The target is lipoprotein LpqN from Mycolicibacterium.

Target sequence: MTATTGAPGAPTVIVAVPDGFSQAAPASGDVALNLTGPDGLTGTVKISPTPLDAGAAFRQYADARTAGHEFNSVSILPDELCGYSGQKLMGVLADKPGGGSDYVDRIVHVWTNSGDYLIALQLQGPAGSKGLDAAKPVLLGDFGIRLG

Starting minibinder: RRRRRRFLDAFLRALGFRRRAGDDDEEIARRIFRRLRELALEVFRELARELFDLVMSGADDDAIEDLEDMIEIFLEALRDLGILEETRIVVRRQ

Structure prediction before any mutation:
Amino acid sequence: MTATTGAPGAPTVIVAVPDGFSQAAPASGDVALNLTGPDGLTGTVKISPTPLDAGAAFRQYADARTAGHEFNSVSILPDELCGYSGQKLMGVLADKPGGGSDYVDRIVHVWTNSGDYLIALQLQGPAGSKGLDAAKPVLLGDFGIRLG
Amino acid sequence: RRRRRRFLDAFLRALGFRRRAGDDDEEIARRIFRRLRELALEVFRELARELFDLVMSGADDDAIEDLEDMIEIFLEALRDLGILEETRIVVRRQ
Repeated sequence: MTATTGAPGAPTVIVAVPDGFSQAAPASGDVALNLTGPDGLTGTVKISPTPLDAGAAFRQYADARTAGHEFNSVSILPDELCGYSGQKLMGVLADKPGGGSDYVDRIVHVWTNSGDYLIALQLQGPAGSKGLDAAKPVLLGDFGIRLG
Repeated sequence: RRRRRRFLDAFLRALGFRRRAGDDDEEIARRIFRRLRELALEVFRELARELFDLVMSGADDDAIEDLEDMIEIFLEALRDLGILEETRIVVRRQ
């Protein structure tokens, strides 16, 4: 499945859709694709222009990903794709006992003739969701990047 | 040797790897270390969740401190093994 924001010069992302996921609300802004899966799972593809180098963009992303949650965690693993710098992030977002969400993201910093972009694939679900582990290798596997 | 090769194959299967044609030992080692790092971070996520549940449920300070100590020991062990990447926990108590 292809995901694009439609912005001129922005890259297009080619993703695999996990079993049981379907396209949800239409893309808007930097969100190129919204997916919903079983048991409250969601997937999101974002393609954002950025003036930042990879390191700064990744730090800003991690801060934004956990913002607004009184209890949160993040752990980060380097994860290059097609020669572009990238990271895999995972953690917990929680606001009440027994509630909260698990998330796993893959982010890649891409340079193009029209500028730099941060591509973010986000997978999230209720804490302890078994479907998250099954969806992770499909959505967050090596995805395609087509320059614009 | 044949015995060493069979042990390596069994070890790879336990980690969920399959040897591919053309994979050399360095590529296999890189895949093993990547998987070990992922597993370590999954454990950290679970420890963080346990800590959040204790704090949010109003557990005794001693129970919270014990878990915080366990998390610190775990992170120190990962650091000593060269596995630890970047981690962060935010817990806001009121």

All structures and binding effects here come from computer prediction, and none is a laboratory measurement.

The first candidate changes the binder's arginine 49 to valine and arginine 88 to tyrosine. Its predicted affinity is far lower than that of the starting design, which stays the baseline. Arg49, on the second helix, forms a salt bridge with the target's Asp102, and Arg88, on the strand, forms one with the target's Asp63. Neither replacement can do that, but the variant cannot be placed reliably, so the cause is uncertain.

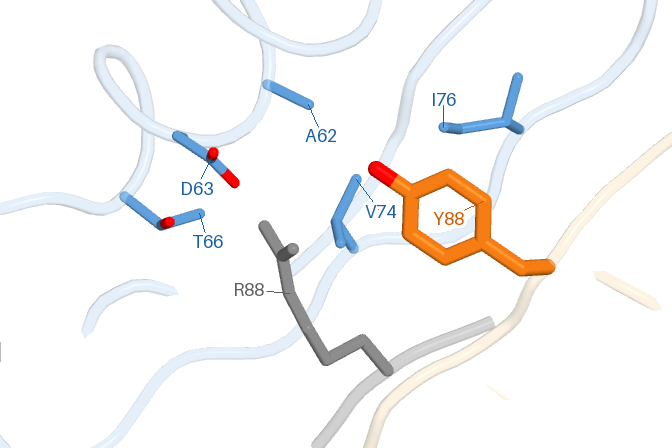
Arginine 88 to tyrosine, laid onto the earlier pose near the target's Asp63 and Val74, with the old side chain gray, the new one orange and target residues blue. In every panel, a dashed line is a polar contact in that particular model; the text counts only contacts that most of the models share.

With arginine 49 to lysine and valine 90 to histidine, binding probably deteriorates. Lysine keeps the bridge to the target's Asp102 but loses Ala127. His90 keeps its backbone hydrogen bond to the target's Asn72 without valine's packing there. Preserving charge and backbone pairing is apparently not enough.

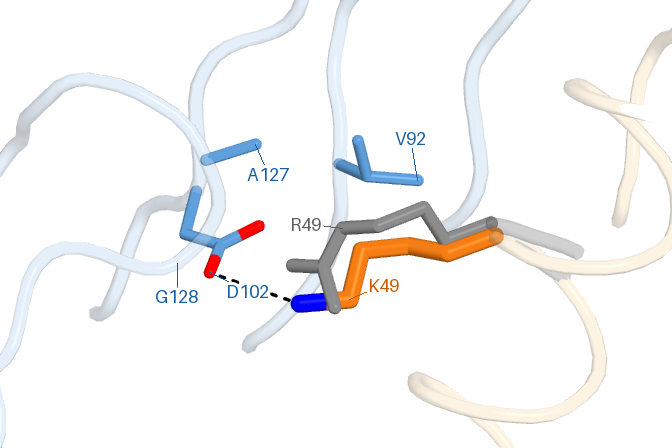
Arginine 49 to lysine, with the target's Val92, Asp102 and Ala127.

Judged against the baseline, leucine 41 to valine, phenylalanine 52 to tyrosine and arginine 88 to methionine confer little change in predicted binding. The shorter Val41 no longer reaches the target's Leu77, while Tyr52 hydrogen bonds to the target backbone at Asp95 and Lys96. The pose shifts, pairing Met88 with the target's Ile76 instead of Val74. Gains and losses may cancel, and the baseline stands.

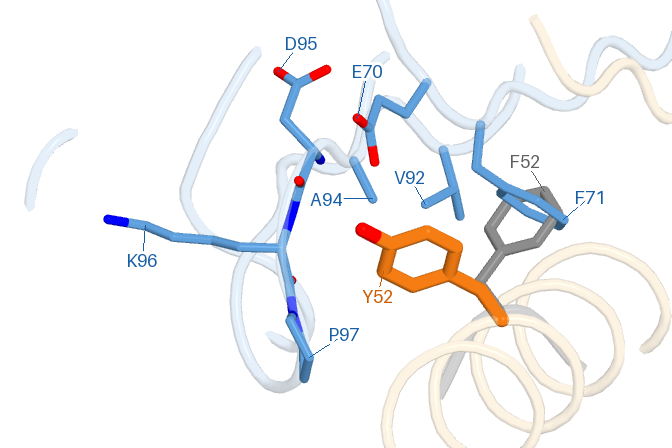
Phenylalanine 52 to tyrosine, with the target's Phe71, Asp95 and Lys96.

Glutamate 42 to aspartate, arginine 45 to methionine and glutamate 86 to serine together make predicted binding weaker. In the baseline these positions respectively bridge to the target's Lys136, lie against Gly91 and Val92, and pair with Ile76. Shorter or uncharged side chains might serve less well, but no dependable pose emerges to check that.

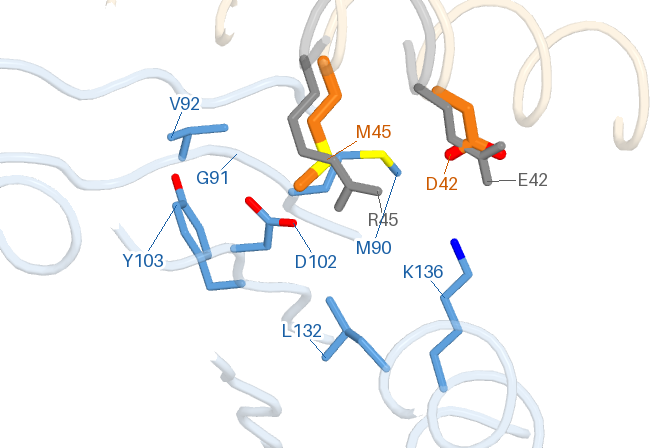
Arginine 45 to methionine and glutamate 42 to aspartate, with the target's Val92, Asp102 and Lys136.

With glutamate 42 to glutamine, glutamate 86 to glycine and valine 91 to leucine installed, the design is expected to be an inferior binder. Neutral Gln42 loses the bridge to the target's Lys136. Gly86 keeps its backbone bond to the target's Ile76 but has no side chain to pack there, and glycine tends to loosen strands. Leu91 still meets the target's Phe71, making the other two likelier causes.

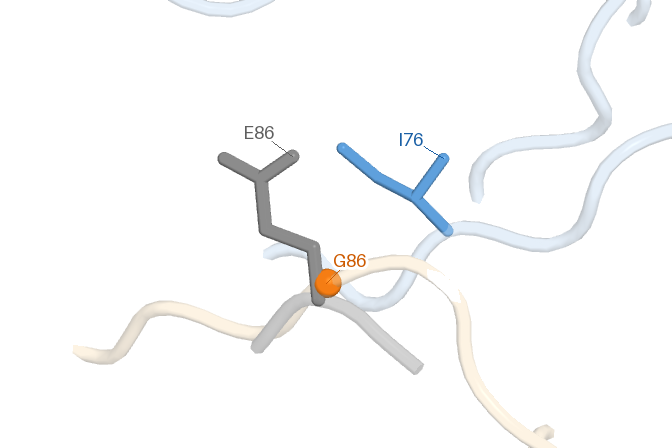
Glutamate 86 to glycine, beside the target's Ile76.

The candidate with arginine 37 to glutamine and phenylalanine 52 to isoleucine has higher predicted affinity and becomes the baseline. Gln37 rests on the target's Leu77 as arginine did. Ile52 keeps the target's Phe71 and Asn72 but gives up Ser73 and Val92. A smaller side chain may let the helix settle better, as the binder's Arg34 now bonds to the target backbone at Pro78, though neither substitution is tested alone.

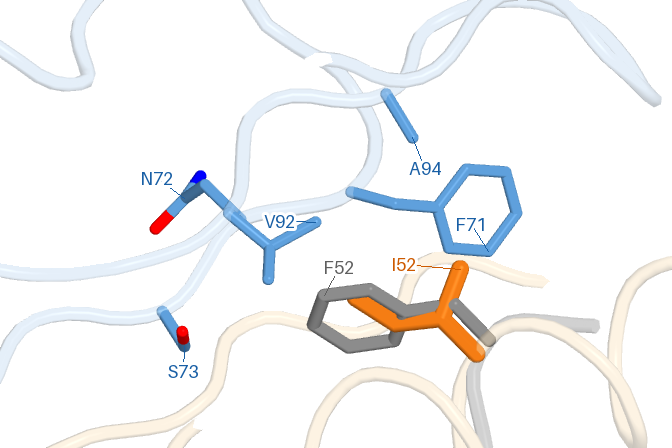
Phenylalanine 52 to isoleucine, with the target's Phe71, Asn72, Ser73 and Val92.

For glutamine 37 to arginine, glutamate 85 to lysine and arginine 88 to tyrosine, binding probably stays about the same, and the baseline holds. Arg37 still touches the target's Leu77, while position 85 loses Pro78. Tyr88 trades arginine's polar contacts with the target's Ala62, Asp63 and Thr66 for packing on Ile76. The strand pairing slides by two residues, apparently into a comparable arrangement.

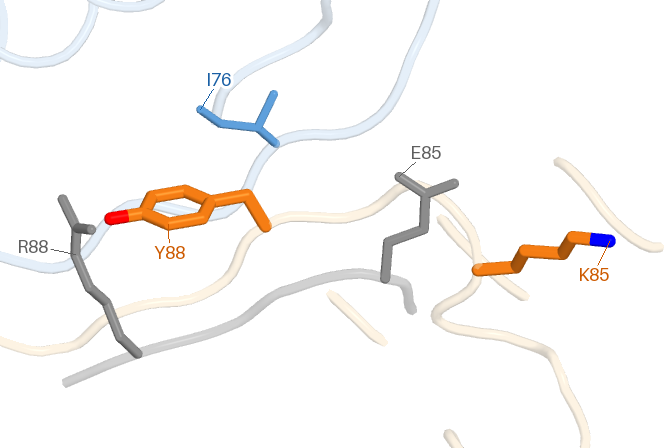
Arginine 88 to tyrosine and glutamate 85 to lysine near the target's Ile76, with the old binder laid onto the new pose.

Against the baseline, arginine 34 to aspartate, phenylalanine 44 to glutamate and arginine 88 to lysine confer diminished predicted binding. Asp34 loses the target's Pro78 and Asp79, plausibly because it is short and shares the charge of Asp79. Glu44 replaces aromatic packing on the target's Ser75 with a hydrogen bond, and Lys88 retains only its backbone bond to the target's Val74.

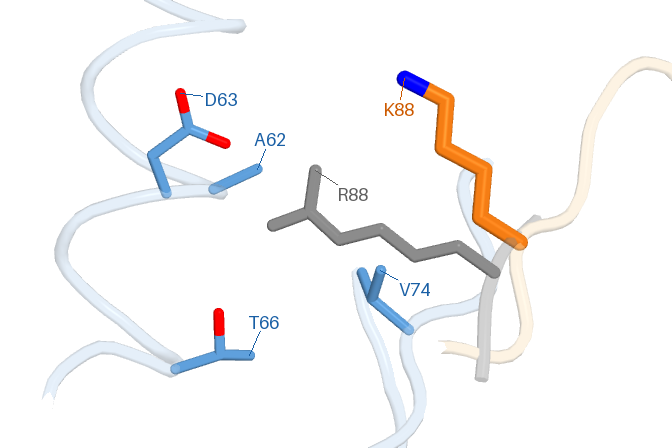
Arginine 88 to lysine, with the target's Asp63, Thr66 and Val74.

Threonine 87 to valine with arginine 88 to tyrosine makes predicted binding stronger, and both pass into the baseline. The strand slides again: Tyr88 pairs with the target's Ile76, and Val87 only grazes Ile76 and Leu77, where threonine lay on Ser75. Tyr88 brought no gain in its other combinations, so valine, which favors strands, may be helping. The contacts alone do not explain the improvement.

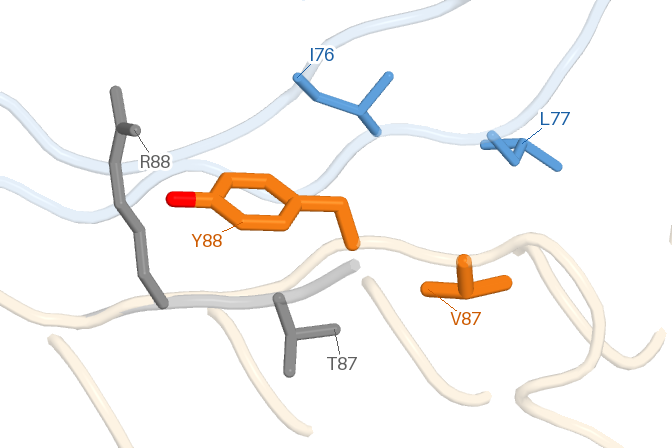
Arginine 88 to tyrosine and threonine 87 to valine near the target's Ile76 and Leu77, with the old binder laid onto the new pose.

With leucine 41 to glutamine, tyrosine 88 to arginine and arginine 92 to proline installed, the model predicts a superior binder, which becomes the baseline. Gln41 hydrogen bonds to the target's Ser75 side chain and to the backbone of Ser75 and Lys88, which leucine cannot do, while packing on Leu77 and Met90. The strand slides back, returning Arg88 to the target's Asp63, Thr66 and Val74. Pro92 exchanges hydrogen bonds with the target's Thr66 and Asn72 for packing on Glu70 and Phe71. Glutamine's bonds are an appealing explanation, but the three substitutions cannot be separated.

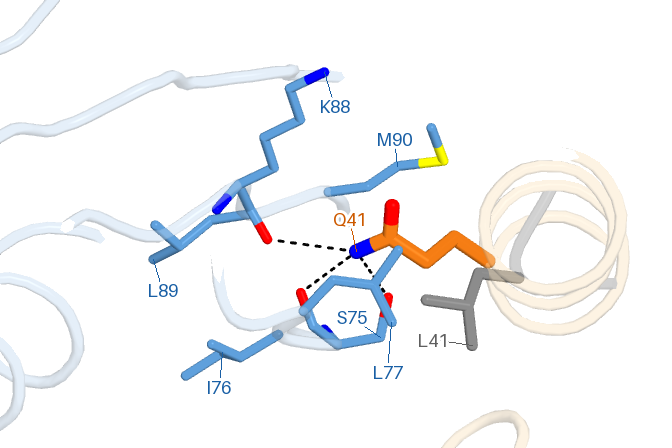
Leucine 41 to glutamine, with the target's Ser75, Leu77, Lys88 and Met90.

Glutamate 85 to leucine, isoleucine 89 to leucine and valine 90 to serine seemingly leave predicted affinity about the same, and are not kept. Leu85 gains the target's Ser75 and Leu77, and Leu89 sits more firmly on Ser73. Ser90 stays paired with the target's Asn72, swapping packing for a bond to the Glu70 backbone. Lost contacts elsewhere may offset these additions.

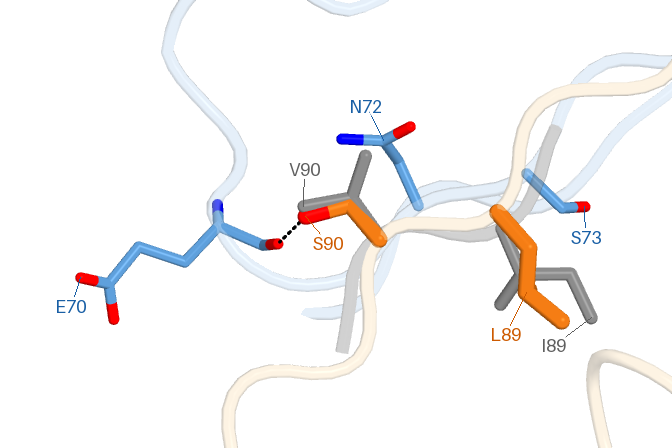
Valine 90 to serine and isoleucine 89 to leucine, with the target's Glu70, Asn72 and Ser73.

For arginine 4 to tryptophan with glutamate 85 to leucine, binding probably persists much as before. Position 4, on the first helix, has no lasting target contact either way. Leu85 again covers the target's Ser75 and Leu77, but the binder's Leu84 loses Ser75 and its Arg34 loses Leu77, suggesting that the newcomer merely displaces its neighbors.

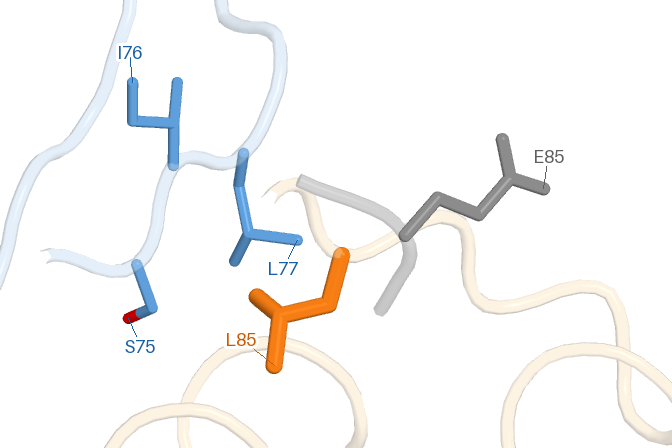
Glutamate 85 to leucine, with the target's Ser75 and Leu77.

Judged against the same baseline, methionine 56 to glutamine with glutamate 85 to leucine brings no clear predicted change. Gln56 keeps the target's Phe71 and Pro97 but loses Ala94, Asp95 and Lys96, so methionine's wider reach looks dispensable here. Leu85 packs as before, while the binder's Arg34 loses its hold on the target's Leu77, Pro78 and Asp79.

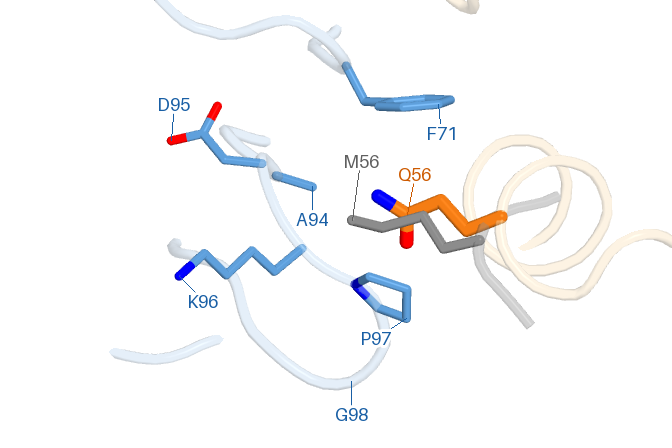
Methionine 56 to glutamine, with the target's Phe71 and the loop around Pro97.

Arginine 34 to tyrosine, glutamine 41 to tryptophan and arginine 45 to valine make predicted binding much weaker. Tyr34 loses its target contacts, and Val45 keeps only the target's Met90, giving up salt bridges to Asp102 and Asp133. Trp41 touches more of the target's sheet, yet retains only glutamine's bond to the Ser75 backbone. Extra bulk apparently cannot replace the polar contacts.

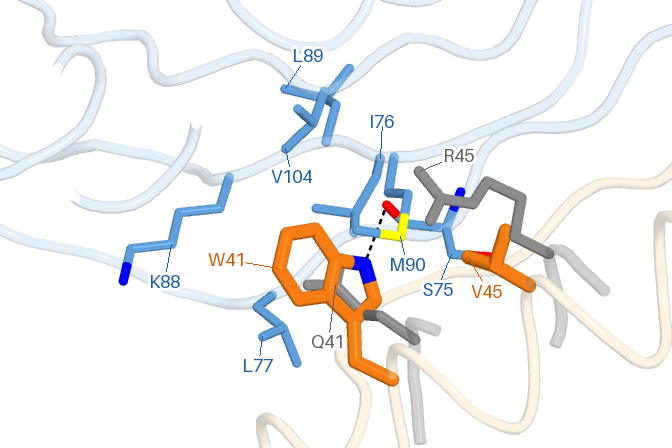
Glutamine 41 to tryptophan and arginine 45 to valine, with the target's Ser75, Lys88, Met90 and Val104.

With arginine 34 to lysine, glutamine 41 to isoleucine and leucine 84 to glutamate installed, a far inferior binder is expected. Lys34 keeps only the bridge to the target's Asp79. Ile41 packs on the target's Ser75, Leu77 and Met90 without hydrogen bonding, and charged Glu84 leaves Ser75 and Leu77. All three lose contacts around the same target strand, which may explain the size of the drop.

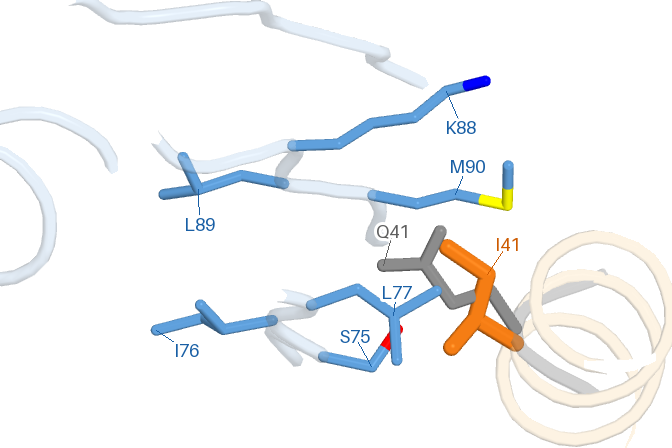
Glutamine 41 to isoleucine, with the target's Ser75, Leu77, Lys88 and Met90.

The candidate with arginine 49 to leucine and arginine 88 to glutamine has roughly the baseline's predicted affinity and is not kept. Bridges to the target's Asp102 and Asp63 both disappear. Leu49 only brushes the target's Val92 and Ala127, while Gln88 keeps its backbone bond to Val74. Neither bridge seems essential in this background, perhaps partly because the binder's Arg45 also serves Asp102.

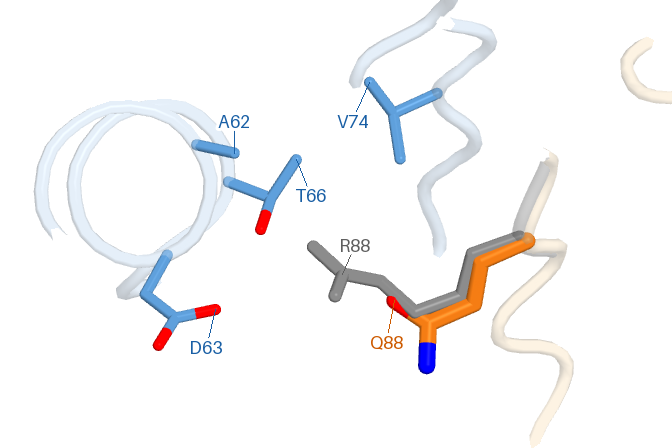
Arginine 88 to glutamine, with the target's Asp63, Thr66 and Val74.

For glutamate 38 to aspartate with arginine 88 to alanine, binding probably remains about level. Asp38 still bridges to the target's Lys88. Ala88 loses the target's Asp63 and Thr66 but stays paired with Val74, suggesting that the backbone matters more here than the side chain.

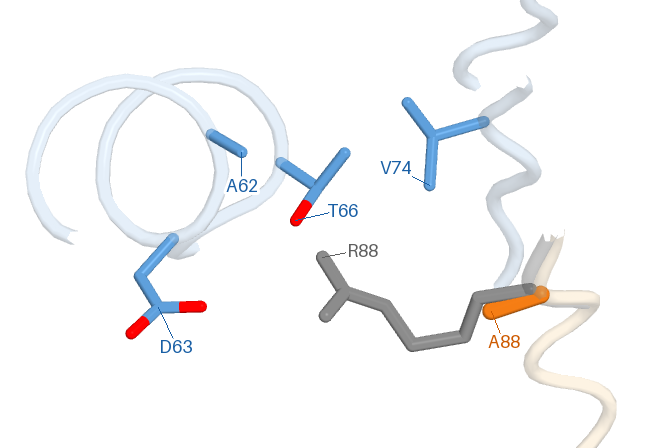
Arginine 88 to alanine, with the target's Asp63, Thr66 and Val74.

The best design overall carries arginine 37 to glutamine, leucine 41 to glutamine, phenylalanine 52 to isoleucine, threonine 87 to valine and arginine 92 to proline. It is predicted to bind far better than the start, with a confidently modelled interface.

Final sequence: RRRRRRFLDAFLRALGFRRRAGDDDEEIARRIFRRLQELAQEVFRELARELIDLVMSGADDDAIEDLEDMIEIFLEALRDLGILEEVRIVVPRQ

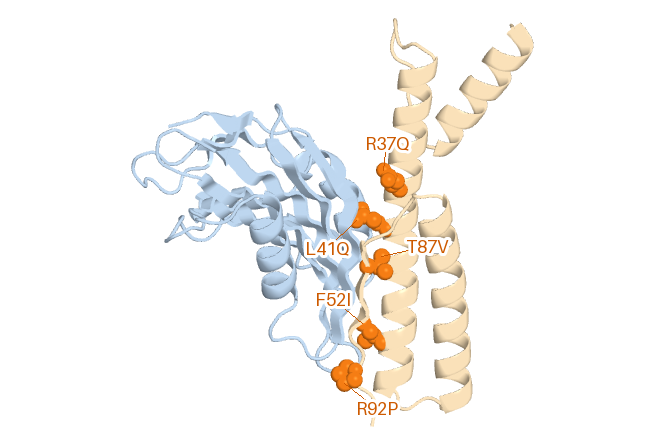
The final complex, with the target pale blue, the binder pale orange and side chains that differ from the start as orange spheres.

The predictions favor a binder strand that pairs through positions 86, 88 and 90 with the target's Ile76, Val74 and Asn72, alongside a helix lying across the sheet. On that helix, they favor glutamine at 41 for hydrogen bonding to the target's Ser75 and Lys88, arginines at 34 and 45 facing the target's aspartates, and acids at 38 and 42 facing its lysines. Nonpolar side chains suit binder positions 44 and 84 near the target's Ser75, and 52, 55, 91 and 92 around its Phe71. Binder positions 49, 56, 85 and 88 show some tolerance.

Because substitutions came in groups, the cautions apply to combinations. The predictions disfavor those that replace Arg34, Gln41, Glu42 or Arg45, put acids at 44 or 84, or introduce glycine into the strand.